# Reading an antibody interface on a DUF1805 protein

A glutamate on a surface loop of the target, a DUF1805 domain-containing protein from Bacillota, meets both chains of the starting antibody Fv.

Target: MVNIQPIKLRNGYVIGVEVNYPKTKLLSIMAPGVGYIMCGVLNINAMDILHGEREIIAARVTGVKNFSDLLNTEVREVTRKAAEIGIKPGMTGQTALEKMLESGGILNETCKKSG

Starting design: VH: QVQLQESGPGLVKPSETLSLTCTVSGGSVSSRYASWGWIRQPPGKGLEWIGSIYSSGETDYNPSLKSRVTISVDTSKNQFSLKMNSMTAADTAVYYCARKGKLPFPDSPGESVYVFDYWGQGTLVTVSS VL: QSALTQPPSVSGAPGQRVAISCTGSSANIGIGLYVHWYQQLPRTAPKLLIYGDDNRPSGVPDRFSGSQSGTSASLVITGLQPEDEADYFCQSLDGKGYAYVFGTGTKVTVL

Predicted complex (target, then binder):
Amino acid sequence: MVNIQPIKLRNGYVIGVEVNYPKTKLLSIMAPGVGYIMCGVLNINAMDILHGEREIIAARVTGVKNFSDLLNTEVREVTRKAAEIGIKPGMTGQTALEKMLESGGILNETCKKSG
Amino acid sequence: QVQLQESGPGLVKPSETLSLTCTVSGGSVSSRYASWGWIRQPPGKGLEWIGSIYSSGETDYNPSLKSRVTISVDTSKNQFSLKMNSMTAADTAVYYCARKGKLPFPDSPGESVYVFDYWGQGTLVTVSS
Amino acid sequence: QSALTQPPSVSGAPGQRVAISCTGSSANIGIGLYVHWYQQLPRTAPKLLIYGDDNRPSGVPDRFSGSQSGTSASLVITGLQPEDEADYFCQSLDGKGYAYVFGTGTKVTVL
């Protein structure tokens, strides 16, 4: 099952994406055209070291089961480029996404995918 | 005001399992704005985080201890608990329960950081035959 | 190693200024991790003193201040009082975000 929904933040919209594979849940929230936060499956080291040329803006949040948890729970690790725009471990997922929206200056467009 | 109190045995035999409970008052263990942790301090030494439990029910453990630690919550009693298997003399310490709460930054409205803002009084656990 | 190293002890007379360093590395404090500080009075639990590098929670006197620069953080106590005699610990996440890490601790002695 795939669940995609828009989420309103103080400074724009982000897109929640949940994919339920057998024995695996992928839970993320994306700031369109900028970056994303994701549950504990996200490998920040791979983003920075193996794919450093992509300049990925991402943050990992652990201890989460749904979008509300992702927004309210502590960021544990961030990519180097996320740090450059002021995203730090210890922030909430919501604060990280709001900083992504500020950095991009992107009007909130929803990218919906059906599963 | 949130208060935390540890309870459990003060003496554990080597190889046995430690079981501690933290009772929370003045707040709820189910709050989505907090997580609940265990931290220990060997006599005369520093502090070591053992693990935490989130409102989601997910746990997060210190990698050095993960293989022998279980943290659980009992929402009906407003408590969370620590079990630590295979105790040795090196595990002798004061064990604290603590809340990791969300505190706002005064100069950045809407931004917050998680920090251990409330601690229990601690309970000494001695591992001795 | 994600250690946060503090001097084992510092001392000062009442009214003096003392500073406690929390030395990390480019792999932890140097990537911009928040540093928090806890005060532990004799035979008591730690108490939050400074959070998010330099913020005081309600009830903490303004003679306590924190800062972070480069790969280190600092706690400064001005106007040292007898009741400030305690152990002080810094704390951050480790650089990979797997564990909360406390500094080695500093005993402050008021002469």

All structures and outcomes here come from computation, with none measured in the laboratory. HC and LC mark the antibody's heavy and light chain residues, numbered sequentially along each chain. Unprefixed residues, such as that glutamate, E74, belong to the target. Each round is compared with the working design, the best so far.

## Round 1

HC K100, in CDR-H3, forms a salt bridge with E74. Would HC K100R hurt the binder's grip?

Prediction: No, binding should hold about steady. Arginine makes the same bridge, so either positive side chain seems to serve. The working design is unchanged.

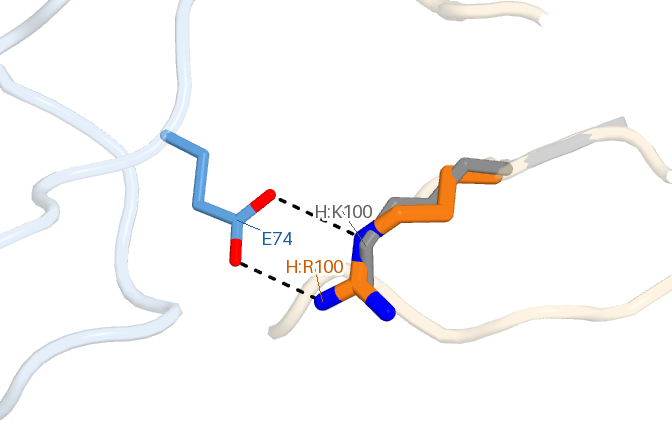
HC K100R beside E74, with the old side chain gray, the new one orange and the target blue. Only one of the repeated predictions is pictured each time, with dashes for its possible hydrogen bonds; the description keeps to bonds found in a majority of the models.

## Round 2

In CDR-L1, LC G32 grazes K88 and LC Y34 packs against K88 and M91. In CDR-L3, LC L93 rests on R76 and P89. How would you rate LC G32R+Y34R+L93Y?

Prediction: Very harmful, most likely. No reliable bound arrangement emerges. Two arginines near the positive K88 could be repelled, but no mutation is tested alone.

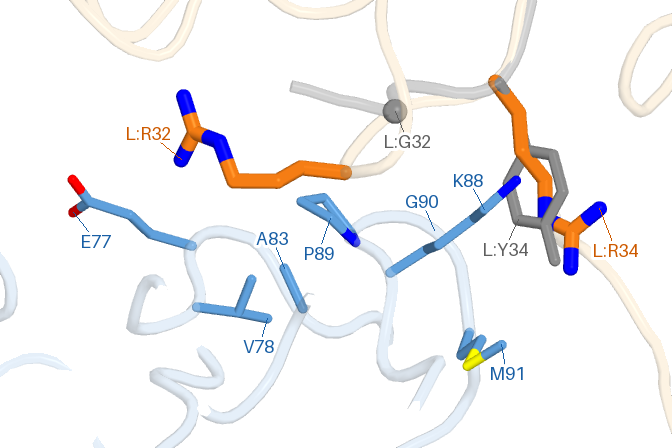
LC G32R and Y34R, overlaid on the earlier design's pose, near K88, P89 and M91.

## Round 3

HC K102, in CDR-H3, lies against T92. Is HC K102T a gain or a loss for binding?

Prediction: Seemingly a gain, and it enters the working design. Threonine only brushes T92, so the contacts do not explain the improvement.

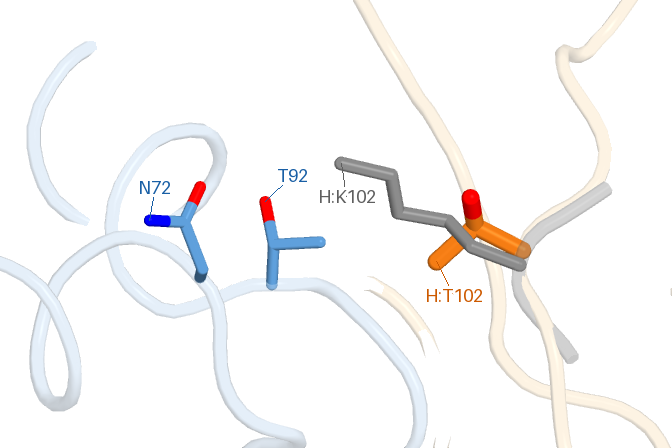
HC K102T with N72 and T92.

## Round 4

HC E111, in CDR-H3, packs against T95 and pairs with K99 on a target helix. Which direction does binding move with HC E111L?

Prediction: Downward. Leucine touches M91 instead, which probably cannot repay the lost salt bridge and T95 contact. Glutamate stays.

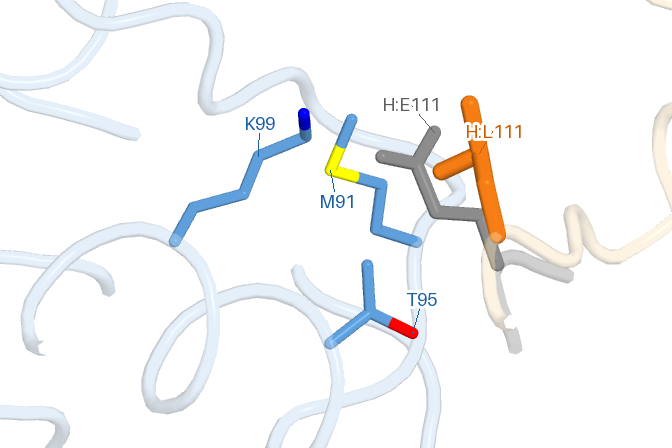
HC E111L with M91, T95 and K99.

## Round 5

HC Y33, in CDR-H1, leans on N72. LC D53, in CDR-L2, lies at the edge of K88, and the backbone of LC G97, in CDR-L3, hydrogen-bonds to R76. Is binding lost with HC Y33F + LC D53R+G97N?

Prediction: Yes, binding declines sharply. HC F33 still meets N72, but LC R53 brings positive charge close to K88 and LC N97 finds no stable contact. HC S56 also loses its hydrogen bonds to G63 and K65. Any of these could contribute.

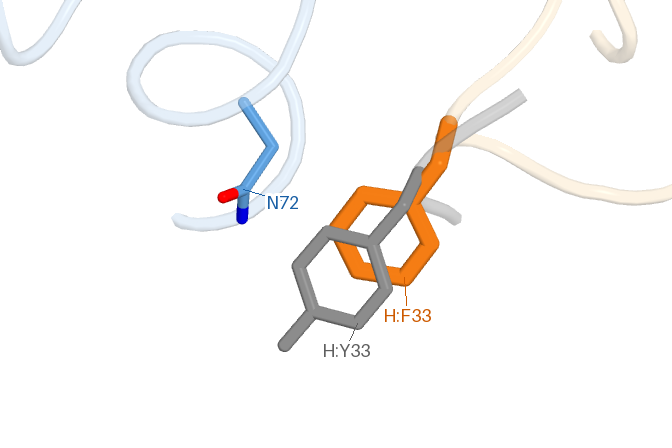
HC Y33F beside N72.

## Round 6

HC K100 bridges to E74, while LC Y100, in CDR-L3, packs against and hydrogen-bonds to E74 and R76. With HC K100R + LC Y100R, does the binder become less sticky?

Prediction: No, it becomes stickier, and both mutations are kept. Each arginine forms a salt bridge with E74. HC R32 gains a bridge to D69, although HC Y54 loses several contacts. Since HC K100R alone was neutral in round 1, the benefit plausibly comes from LC R100 or from the pair together.

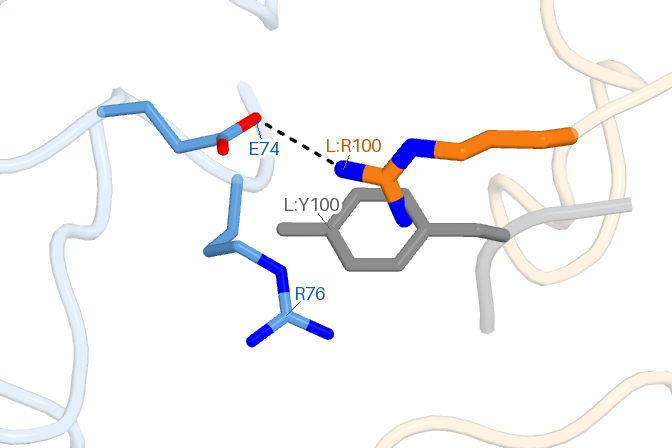
LC Y100R with E74 and R76.

## Round 7

HC E111 now bridges to both R10 and K99, packs against T95 and sits near the like-charged E98. Would HC E111L hurt the grip in this setting?

Prediction: Yes, it would weaken binding greatly. Leucine rests on T95 and E98 but cannot pair with either positive residue. Giving up both bridges may explain why the penalty exceeds that of round 4.

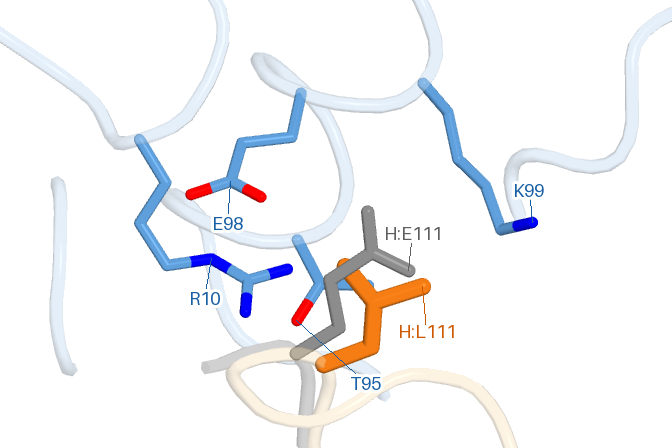
HC E111L among R10, T95, E98 and K99.

## Round 8

LC Y34 covers K88 and M91, and LC Y98, in CDR-L3, covers E77 and P89. How would you rate LC Y34Q+Y98K?

Prediction: Most likely very harmful. The complex has no dependable modelled pose. Two broad rings give way to flexible polar side chains, which presumably pack less well, though their effects cannot be separated.

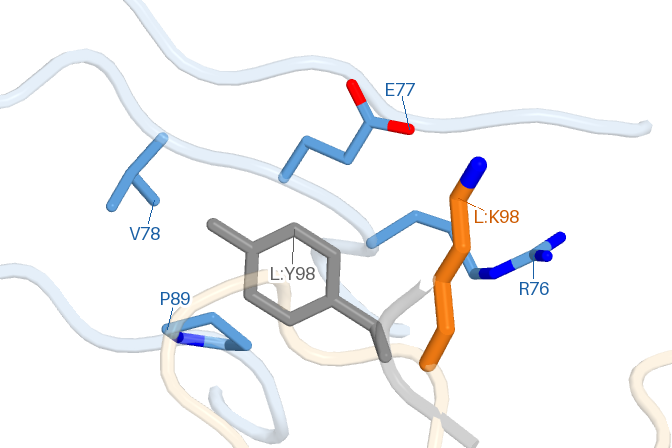
LC Y98K with R76, E77, V78 and P89.

## Round 9

HC Y114, in CDR-H3, packs against E74 and T92, hydrogen-bonds to the N72 backbone and makes a backbone-to-backbone bond with G90. LC Y34 still lies on K88 and M91. In your view, is HC Y114N + LC Y34W a gain or a loss?

Prediction: Seemingly a large loss, with no convincing placement on the target. Asparagine may be too short to span the tyrosine's contacts, or tryptophan too bulky beside K88.

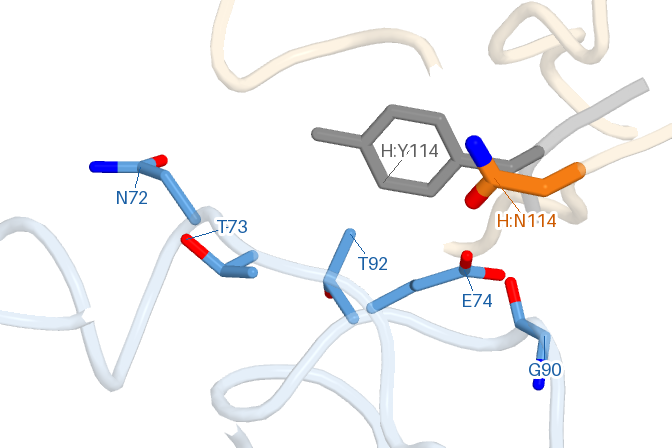
HC Y114N with N72, E74, G90 and T92.

## Round 10

The backbone of HC S112, in CDR-H3, hydrogen-bonds to T92 and T95. LC L93 touches P89, and LC Y98 touches E77 and P89. Which direction does binding move with HC S112L + LC L93W+Y98F?

Prediction: Upward, and all three join the working design. LC W93 spreads across P89 and G90. LC F98 packs against E77, V78 and P89, and its backbone bonds to R76. HC L112 only skims the target, while HC Y54 settles against T62, G63 and T73. Broader nonpolar packing is a plausible cause, though this round singles out no mutation.

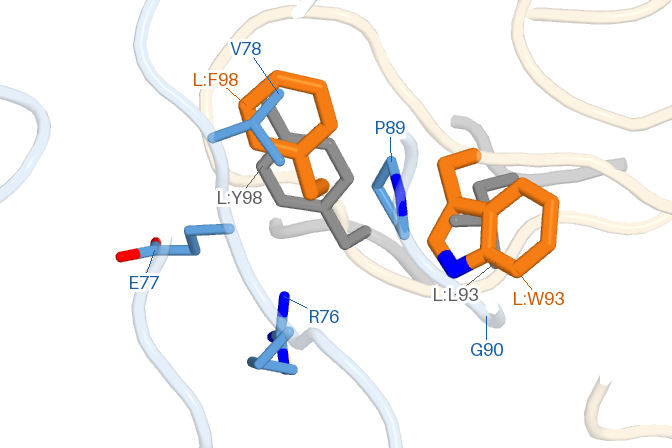
LC Y98F and L93W with R76, E77, V78, P89 and G90.

## Round 11

HC E111 now just packs against T95. HC Y114 rests on T73 and E74 and bonds to the backbones of N72 and G90, while LC F98 covers E77, V78 and P89. Is binding lost with HC E111S+Y114F + LC F98Y?

Prediction: Yes, it falls steeply. HC F114 still packs and holds G90, but lacks a hydroxyl and loses the N72 bond. HC S111 scarcely reaches the target, and LC Y98 lets go of V78 and P89. The cost may be shared among them.

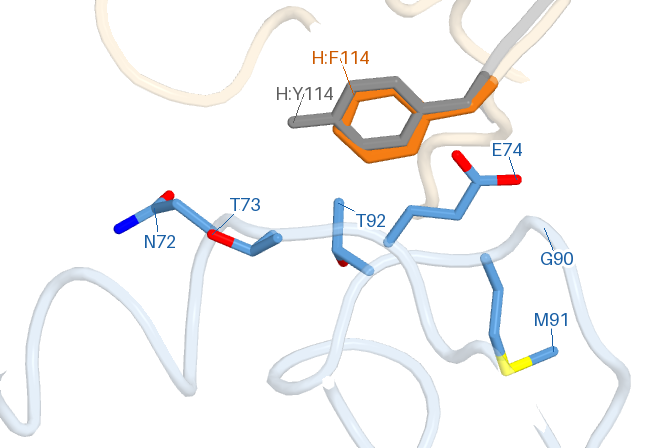
HC Y114F with N72, T73, E74, G90, M91 and T92.

## Round 12

HC Y114 spans N72, T73, E74 and G90. With HC Y114L alone, does the binder become less sticky?

Prediction: Yes, far less sticky, and no trustworthy pose is found. Leucine is hydrophobic but has neither a flat ring nor a hydroxyl. Together with rounds 9 and 11, this suggests that the site suits tyrosine's combination of the two.

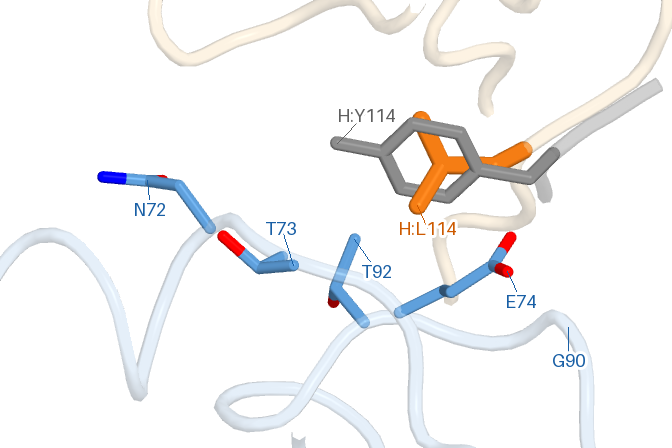
HC Y114L with N72, T73, E74, G90 and T92.

## Round 13

HC Y54, in CDR-H2, lies across T62, G63 and T73. Would HC Y54S hurt the binder's grip?

Prediction: Yes, it would weaken binding severely. Serine only just reaches G63, and nearby HC S56 stops packing against G63 and K65. Glycine has no side chain, so G63 probably leaves room that a ring fills and serine cannot.

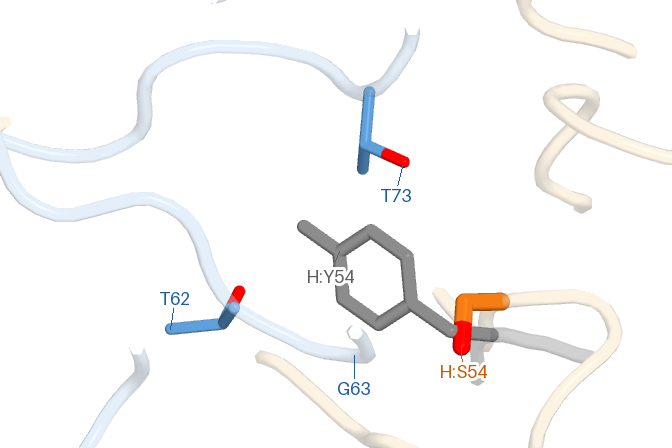
HC Y54S with T62, G63 and T73.

## Round 14

LC W93 sits on P89 and G90. How would you rate LC W93M?

Prediction: Very harmful, most likely. Methionine keeps P89 but misses G90, and LC F98 loses its packing against E77, V78 and P89. The tryptophan therefore appears both to cover the target loop and to brace its aromatic neighbour.

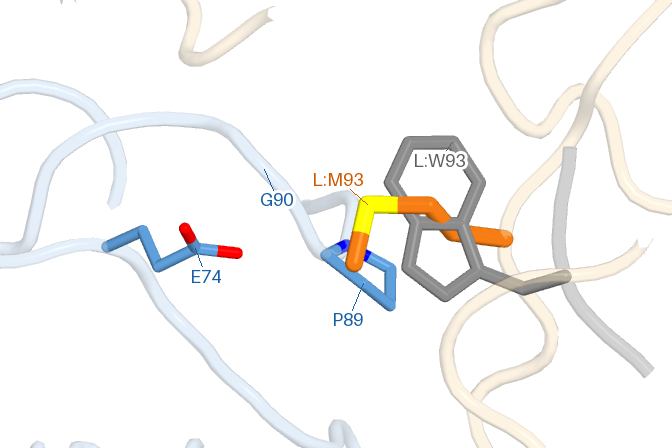
LC W93M with E74, P89 and G90.

## The resulting design

The best design is the one from round 10, carrying HC K100R+K102T+S112L and LC L93W+Y98F+Y100R. It is predicted to bind far better than the start, with a confidently modelled interface.

Final design: VH: QVQLQESGPGLVKPSETLSLTCTVSGGSVSSRYASWGWIRQPPGKGLEWIGSIYSSGETDYNPSLKSRVTISVDTSKNQFSLKMNSMTAADTAVYYCARRGTLPFPDSPGELVYVFDYWGQGTLVTVSS VL: QSALTQPPSVSGAPGQRVAISCTGSSANIGIGLYVHWYQQLPRTAPKLLIYGDDNRPSGVPDRFSGSQSGTSASLVITGLQPEDEADYFCQSWDGKGFARVFGTGTKVTVL

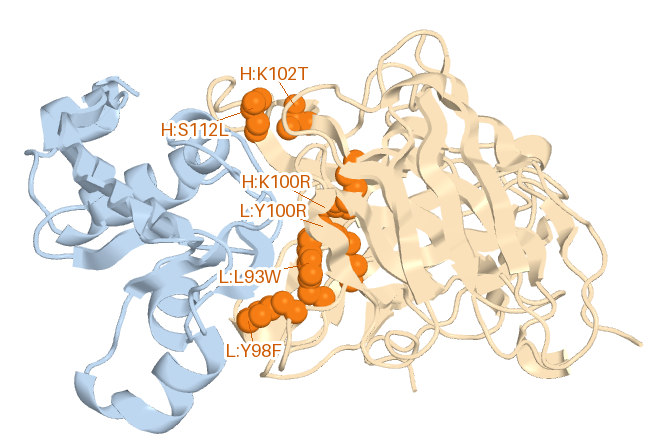
The whole final complex, with the target pale blue, the binder pale orange and side chains that differ from the start as orange spheres.

## What this target wants

The predictions favor positive charge around E74, supplied by HC R100 and LC R100, even though the latter lies near R76. They also favor glutamate over leucine at HC 111, beside R10, T95 and K99, although its salt bridges come and go between models. HC R32 with D69 and HC D60 with R76 add further charge pairs, untested by mutation.

Aromatic rings appear to carry much of the packing: tyrosine at HC 114 between N72 and G90, tyrosine at HC 54 over G63, and tryptophan at LC 93 on P89 and G90. Support for LC F98 and LC Y34 is less direct, since they change only alongside other mutations. At HC 102, threonine is preferred to lysine.

The predictions argue against replacing these rings with smaller or nonaromatic side chains and, more tentatively, against placing arginine near K88.